The starting design is a helical minibinder of 76 residues, set against a glycosyl transferase family 1 domain-containing protein from an Acidobacteriota bacterium.

Starting binder: MSIRAKYIFLKFLKKEAKDGNKEILKKIWEMIEEAEEAAKESPEARDEVLSEAFMYLLENSKHPEYKKYEGLKPNQ

Target: MGRRGSRRTFRVVETALPRLLTTWPDLQLVLVGSGDDRAWLEDFAQKNGVERHVHFLSGLSNAELAACYRACEIFALPSRGEGFGLVYLEAMACGKPVIGGSHGGAPELIQDGVTGYLVPHGDPIQLATAIRTLLADPQHGRAMGARGRQTVDHEYRFQNFVKALKKILRDQCES

Here is the predicted structure of the unmutated complex.
């Protein structure tokens, strides 16, 4: 679900898991990253009896990472980080519903309630609520993912891409 | 040019613009206009010029975070 850097983000996602398992006992959480916080995450999983439902992956090739996006039902990275925009884009391009942080880069890509959900970083309750909404109505989640894919495909068509490039350049010259 | 490469292009161009790197910005503007002209001939010619602009940005950027995208082909 997350890449690079935010120890607190992975902790928030994992903290949401025990309550979700009460209703969805087969739910699996896949954490993709460098493993810097792995010891804490493994300890949490053990202490809460959820270690069977948490999987840590690292060192993935681009092909392996793409397979993770395609296999997931929900992509969640409710972080504050500006450097996480690419992961939301990649999940949206795979037609997956995304849950991002309400601050930082995610609001630039995610339209709340339409192409995904925006939740405060560090709030496992609101994260769990967003996940619950998607798990309870898989058709809604798939439709949200499809709208996200359509938005990304449309915004990155040549004319829109060039318009965005020119806007960046024009704003600099005119400012 | 892949959606991934286009996203990276926009993101890094914003950083160069914020830093006021006018030489890079001027060259990118010229290459975008060249790509628009090439688009009148074919989408393939257009994308070739855009790919060259992307490679120019990556090769001439001073931001160290661009290193992990070094060698990224525009269609990856």
């Amino acid at each position: 679900m997350g890449r690079r850097g935010s120890r607190r983000t992975f902790r928030v996602v994992e903290t949401a898991l025990p309550r979700l398992l009460t209703t969805w006992p087969d739910l699996q959480l896949v954490l993709v990253g460098s493993g810097d916080d792995r010891a804490w995450l493994e300890d949490f999983a053990q202490k809460n009896g959820v270690e069977r439902h948490v999987h840590f992956l690292s060192g993935l090739s681009n092909a392996e990472l793409a397979a993770c996006y395609r296999a997931c039902e929900i992509f969640a990275l409710p972080s504050r980080g500006e450097g996480f925009g690419l992961v939301y884009l990649e999940a949206m391009a795979c037609g997956k519903p995304v849950i991002g942080g309400s601050h930082g880069g995610a609001p630039e890509l995610i339209q709340d309630g339409v192409t995904g959900y925006l939740v405060p970083h560090g709030d496992p309750i609101q994260l769990a609520t967003a996940i619950r909404t998607l798990l309870a109505d898989p058709q809604h989640g798939r439709a949200m993912g499809a709208r996200g894919r359509q938005t990304v495909d449309h915004e990155y068509r040549f004319q829109n891409f060039v318009k965005a490039l020119k806007k960046i350049l024009r704003d600099q010259c005119e400012s | 040019m892949s959606i991934r490469a286009k996203y990276i292009f926009l993101k890094f161009l914003k950083k160069e613009a914020k830093d006021g790197n006018k030489e890079i910005l001027k060259k990118i503007w010229e290459m975008i206009e060249e790509a628009e002209e090439a688009a009148k001939e074919s989408p393939e010619a257009r994308d070739e010029v855009l790919s060259e602009a992307f490679m120019y940005l990556l090769e001439n950027s001073k931001h160290p975070e661009y290193k992990k995208y070094e060698g990224l082909k525009p269609n990856q």

The binder's first helix runs from target L86, L89 and E90 past Y156 to a largely hydrophobic helical face spanning F158 to L169. Its second and third helices also cover that face. All structures and outcomes here are computed predictions, and real binding may differ.

## Variant 1: R4I

The R4I variant shows poorer predicted binding than the start, which remains the current lead. Binder R4, in helix 1, rests on target L86 and forms a salt bridge with E90. Isoleucine touches both, plus L89, but cannot pair with a charge. The extra hydrophobic contact apparently does not repay the lost bridge.

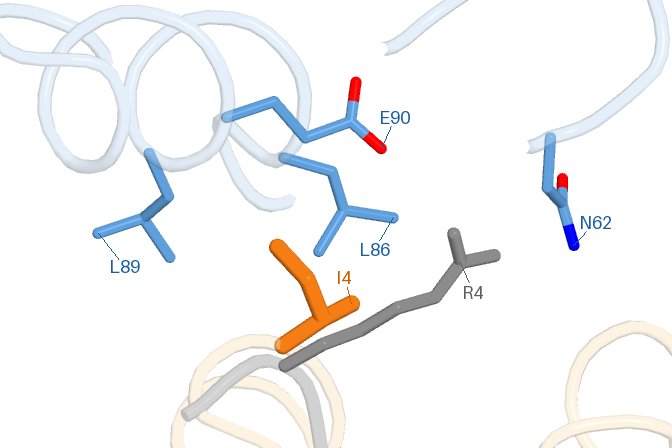
R4I beside target L86, L89 and E90, with the old side chain gray, the new one orange and target residues blue. These views use one predicted model apiece and draw its polar contacts as dashes; the text follows the consensus of the predictions, so the two can differ.

## Variant 2: L10Q, R46A, N75L

Compared with the current lead, L10Q, R46A and N75L produce tighter predicted binding, and all are carried forward. In helix 1, Q10 trades much of leucine's hydrophobic packing for a hydrogen bond to target Y156. In helix 3, A46 still touches target F158, while binder L75, in the tail, finds no stable partner in this model. The hydrogen bond is a plausible contributor, but no mutation is isolated.

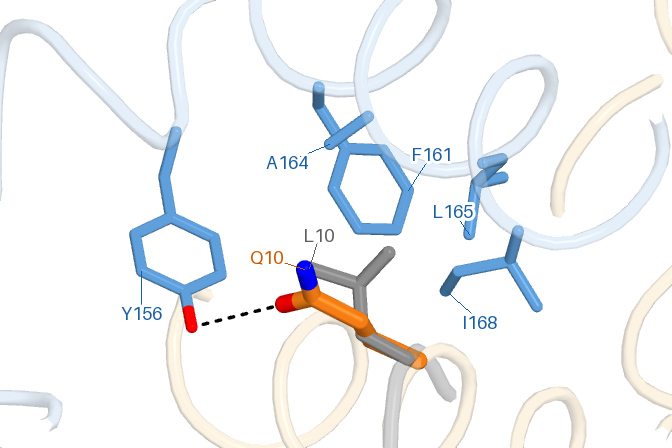
L10Q among target Y156, F161, A164 and L165.

## Variant 3: Y7L, K11A, K14R

Y7L, K11A and K14R, all in helix 1, are a probable impairment in the model. Binder L7 keeps target L89 and Y156 and reaches E90, but loses G85 and L86. Nearby, binder I3 slips off L89 and Y156. A11 gains target F84, and R14 stays on target I168. Leucine may fill the site around position 7 less well, though the other mutations could contribute.

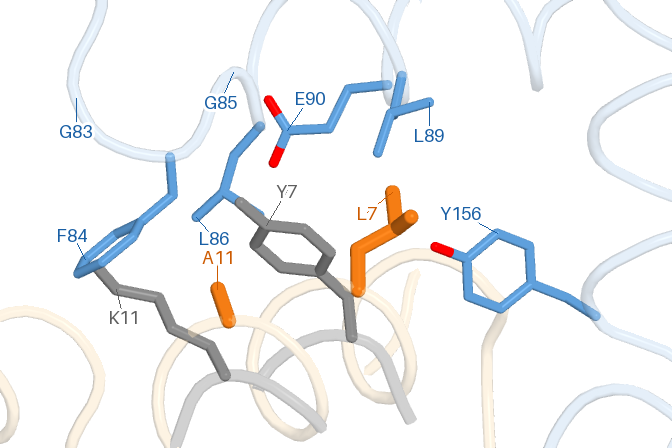
Y7L and K11A near target F84, L86, L89 and Y156.

## Variant 4: Y7R

In this model, Y7R appears to leave the binder better at binding the target, and the variant becomes the current lead. Like tyrosine, arginine lies against target L86, L89 and Y156. It also touches F84 and L109, hydrogen-bonds to the F84 backbone and forms a salt bridge with E108. Binder I8 and Y69 now meet F84 too.

Here a single mutation earns the credit. Arginine probably suits this mixed site because its long hydrocarbon stem preserves packing while its charged tip reaches polar partners.

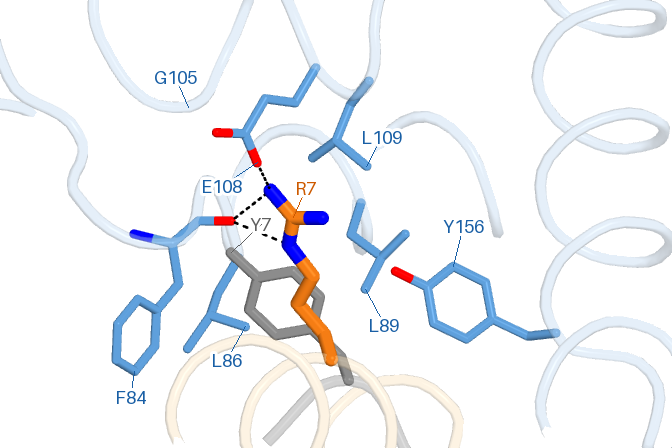
Y7R among target F84, L86, L89, E108, L109 and Y156.

## Variant 5: K18I, I28V, L50Y

The model suggests that K18I, I28V and L50Y greatly hinder recognition of the target. Binder positions 18 and 28 only graze it, whereas L50, in helix 3, sits on target F158, F161 and V162. Tyrosine exchanges F161 for L165, the binder shifts, and its A35 and A39 leave F158. The bulkier ring may be prying helix 2 away.

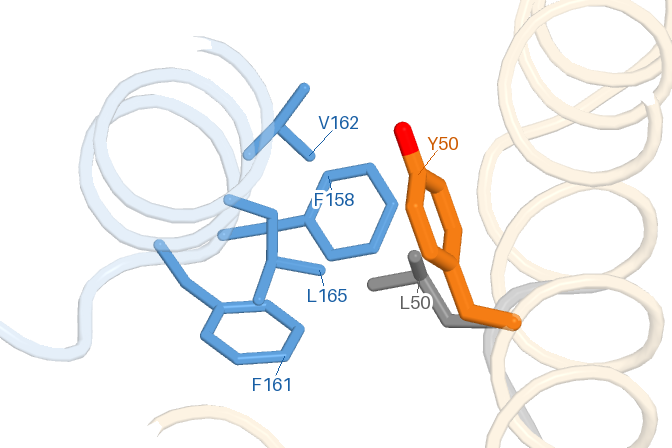
L50Y against target F158, F161, V162 and L165.

## Variant 6: I3V

I3V is predicted to be roughly neutral for binding and is not kept. At the start of helix 1, valine touches target L89, V152 and Y156 just as isoleucine does, so the extra carbon seems dispensable.

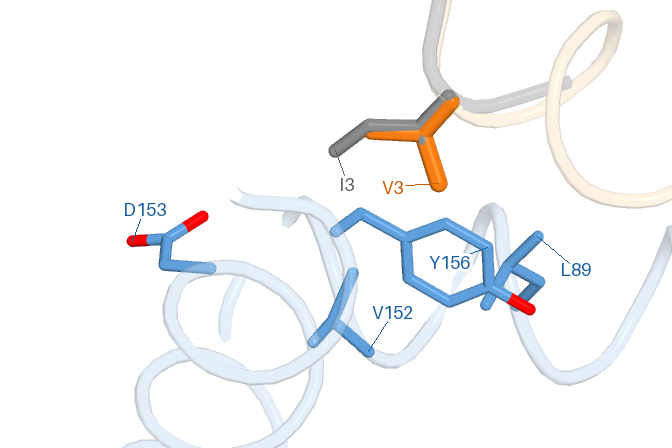
I3V beside target L89, V152 and Y156.

## Variant 7: Y69F

The Y69F variant shows essentially unchanged binding in the model, so the current lead stands. Either ring, projecting from binder helix 4, rests against target F84. The tyrosine hydroxyl appears to add little.

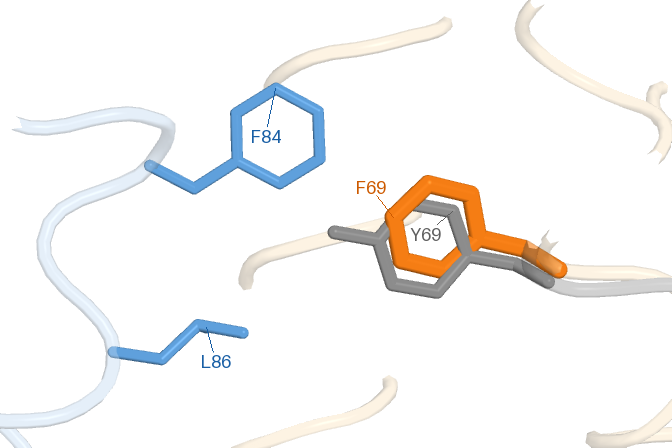
Binder Y69F near target F84 and L86.

## Variant 8: I3N, K6I, K11I, I32W

Relative to the current lead, I3N, K6I, K11I and I32W produce far looser predicted binding. The binder cannot be placed reliably, so only the old contacts offer clues. Isoleucine side chains cannot reproduce binder K6's hydrogen bond to the target Y156 backbone, or the salt bridge K11 now makes with target E108. N3 brings a polar group to a hydrophobic patch, and W32 may crowd target V162, L165 and K166.

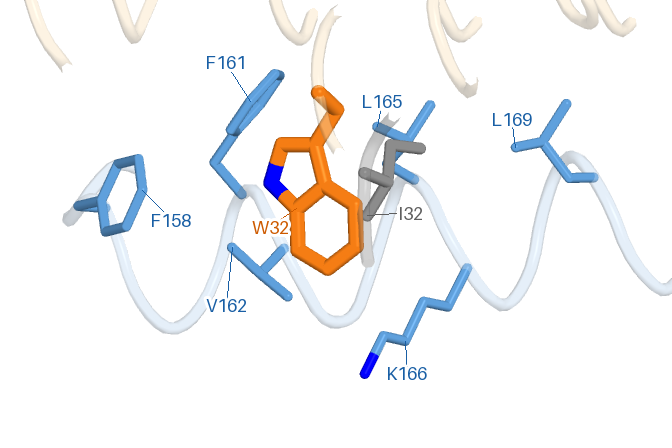
I32W with target V162, L165, K166 and L169.

## Variant 9: K6W, R7K, E33D, A35I

K6W, R7K, E33D and A35I amount to a probable severe impairment of modelled binding. No trustworthy arrangement emerges. In the current lead, binder K6 and R7 both hydrogen-bond to the target backbone, small A35 fits against target F158, and E33 only brushes target K166. Lost hydrogen bonds or added bulk could each be responsible.

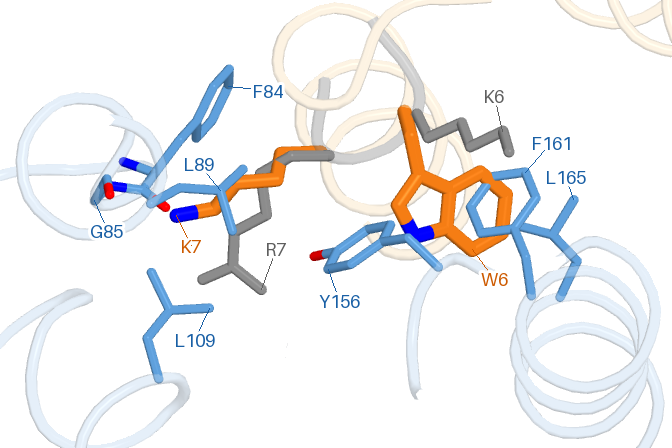
R7K and K6W, laid onto the earlier design's pose, near target F84, Y156 and F161.

## Variant 10: R7Q, A17G, E36D

In this model, R7Q, A17G and E36D appear to leave the binder much worse at binding. Its placement is uncertain, so explanations are tentative. Glutamine lacks the charge that R7 offers target E108. Aspartate may be too short to maintain E36's salt bridge from helix 2 to target K166. Glycine removes the methyl group touching target Q172 and may loosen helix 1.

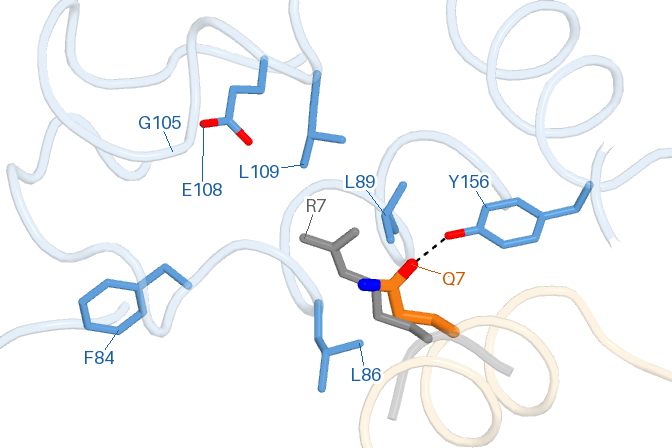
R7Q with target F84, E108, L109 and Y156.

## Variant 11: I8V, F12V, K26E, Y69F

The model suggests that I8V, F12V, K26E and Y69F enhance recognition of the target, and all join the current lead. Binder V8, V12 and F69 keep their predecessors' contact with target F84, while position 26 has no lasting partner before or after. Binder Q10 gains packing against target Y156 and F161, and R4 moves its packing from target L86 to E90.

The smaller side chains may let helix 1 settle better, but the contacts do not clearly explain the gain. Recall that Y69F alone is about neutral.

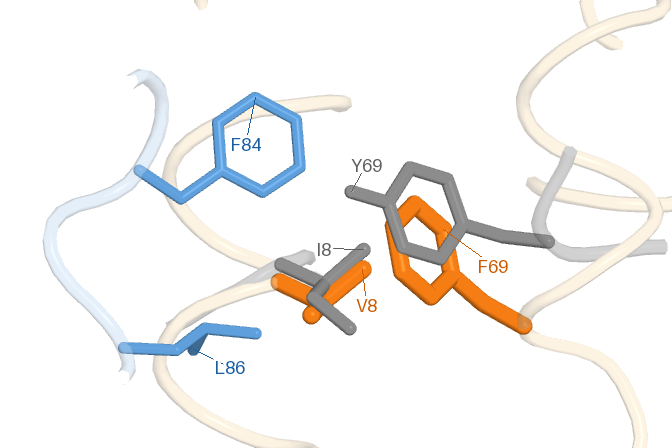
Binder I8V and Y69F around target F84 and L86.

## Variant 12: R4K, R7Y, Q10L, L75N

Together, R4K, R7Y, Q10L and L75N are predicted to be strongly unfavorable for binding. Binder K4 preserves the bridge to target E90. Y7 keeps the hydrogen bond to the target F84 backbone but loses the E108 bridge, and L10 gives up the bond to target Y156 for wider packing. In the current lead, L75 now nestles against target N62, L65, A66, Y69 and E90, and asparagine lets go of that patch.

Three of these mutations restore starting residues, which supports the earlier gains without separating their contributions.

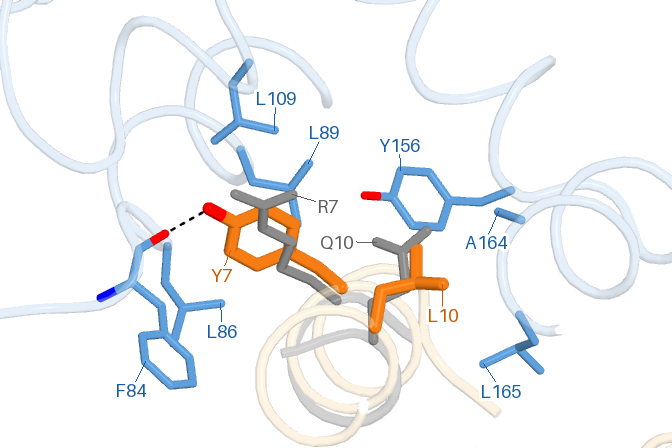
R7Y and Q10L among target F84, L89, Y156 and L165.

## Variant 13: L13H, K14Y, I32M, L75P

The variant with L13H, K14Y, I32M and L75P shows far poorer predicted binding. The model finds no dependable placement. Polar histidine may suit target L165, I168 and L169 less well than binder L13 does, and proline could bend the tail away from the patch around target L65. K14 and I32 also touch the target, so the cause stays unresolved.

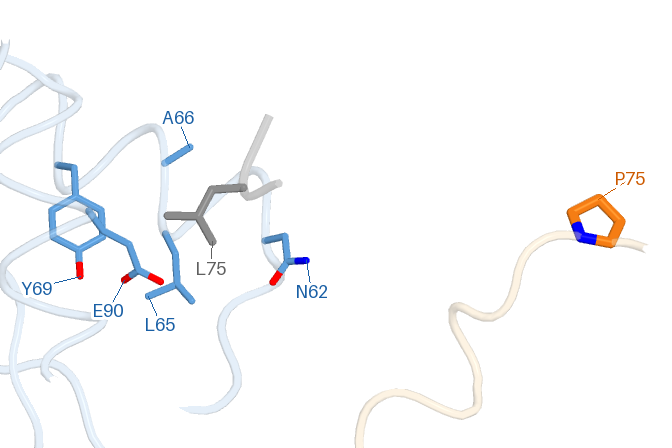
L75P, laid onto the earlier design's pose, beside target N62, L65, A66 and Y69.

## Variant 14: V8D, K11R, E36R

Against the current lead, V8D, K11R and E36R are expected to produce much looser binding. The new contacts are too uncertain to read, but chemistry suggests two problems. D8 puts a charge where valine meets hydrophobic target F84 and L86, and R36 sets a positive charge opposite target K166. K11R at least retains the charge that pairs with target E108.

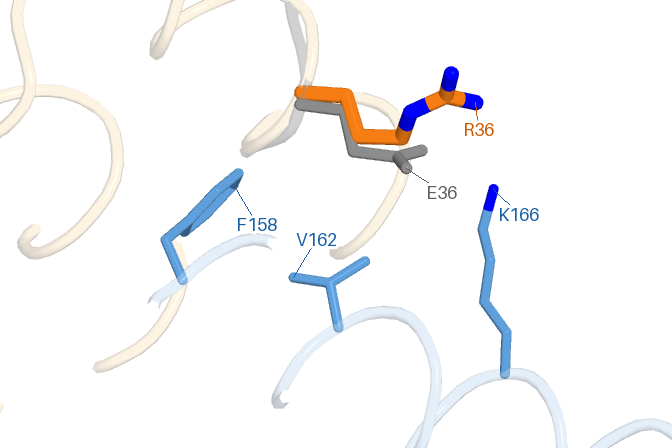
E36R, laid onto the earlier design's pose, near target F158, V162 and K166.

## Variant 15: K6A, L25M, A39M, F69Y

For K6A, L25M, A39M and F69Y, the prediction is a probable large impairment. Binder A6 still touches target Y156 and F161 but loses the backbone hydrogen bond, and Q10 loses its own bond to Y156 as well. Binder M25, M39 and Y69 retain their positions' partners. Weakened bonding around Y156 is a reasonable suspect, although methionine's bulk at 39 could also matter.

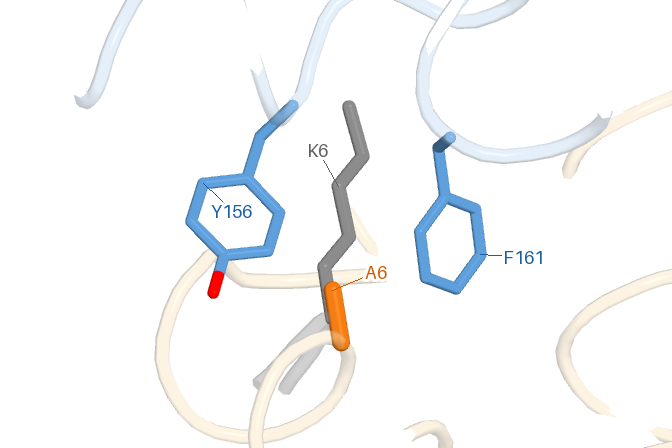
K6A beside target Y156 and F161.

## Variant 16: R7K, V12L, P74T

In this model, R7K, V12L and P74T appear to leave the binder far worse at binding. K7 still lies on target L86, L89 and Y156 but makes neither the F84 backbone bond nor the E108 bridge. Binder K11 loses its E108 bridge too, and V8 and L12 come away from F84. Position 74 has little contact to lose. Positive charge alone seems insufficient at 7, perhaps because lysine lacks arginine's reach and branched tip, though V12L may share the blame.

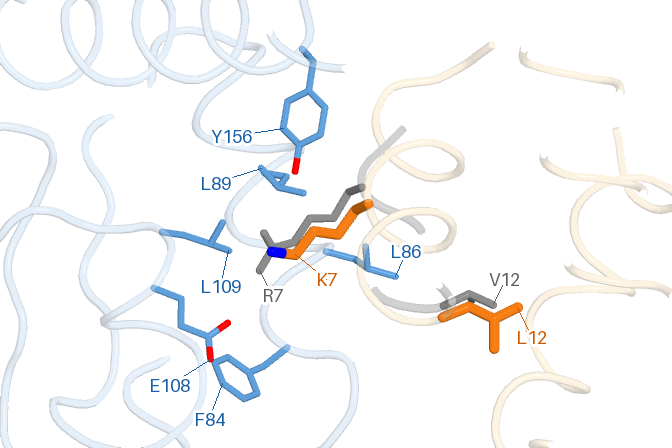
R7K and V12L near target F84, L86, E108 and Y156.

## What the target wants

The best design is variant 11, predicted to bind far better than the start, with a confidently modelled interface. It carries Y7R, I8V, L10Q, F12V, K26E, R46A, Y69F and N75L.

Final binder: MSIRAKRVFQKVLKKEAKDGNKEILEKIWEMIEEAEEAAKESPEAADEVLSEAFMYLLENSKHPEYKKFEGLKPLQ

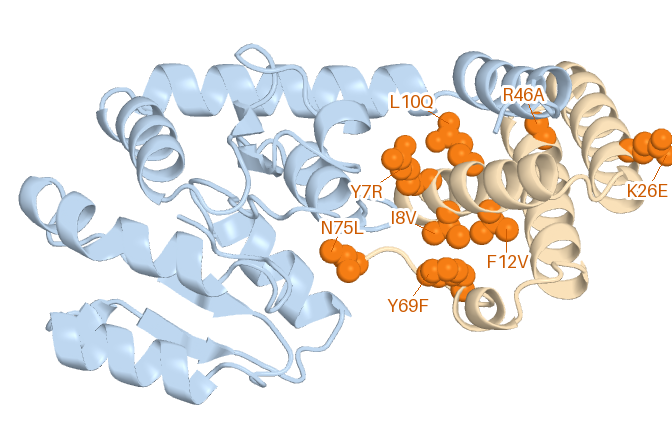
The final complex, with the target pale blue, the binder pale orange and side chains that differ from the start as orange spheres.

The predictions favor polar anchors set within hydrophobic packing. Single mutations support arginine at binder position 7, reaching target E108 and the F84 backbone, and a positive side chain at 4, facing target E90. Less directly, grouped mutations support K6 and Q10 bonding to target Y156, K11 pairing with target E108, and E36 with target K166.

Around these anchors, the favored design covers the target's F158 to L169 face with F9, L13, L25, W29, I32 and L50, plus alanines at 35, 39 and 46. Isoleucine or valine serves at 3. Valines at 8 and 12 and an aromatic ring at 69 surround target F84, and leucine at 75 reaches the patch around target L65.

The predictions disfavor trading anchors for hydrophobic contact. On the weaker evidence of combined mutations, they also argue against shortening R7, reversing the charge at 36, placing polar groups at 3, 8 or 13, and adding bulk at 32, 35, 39 or 50.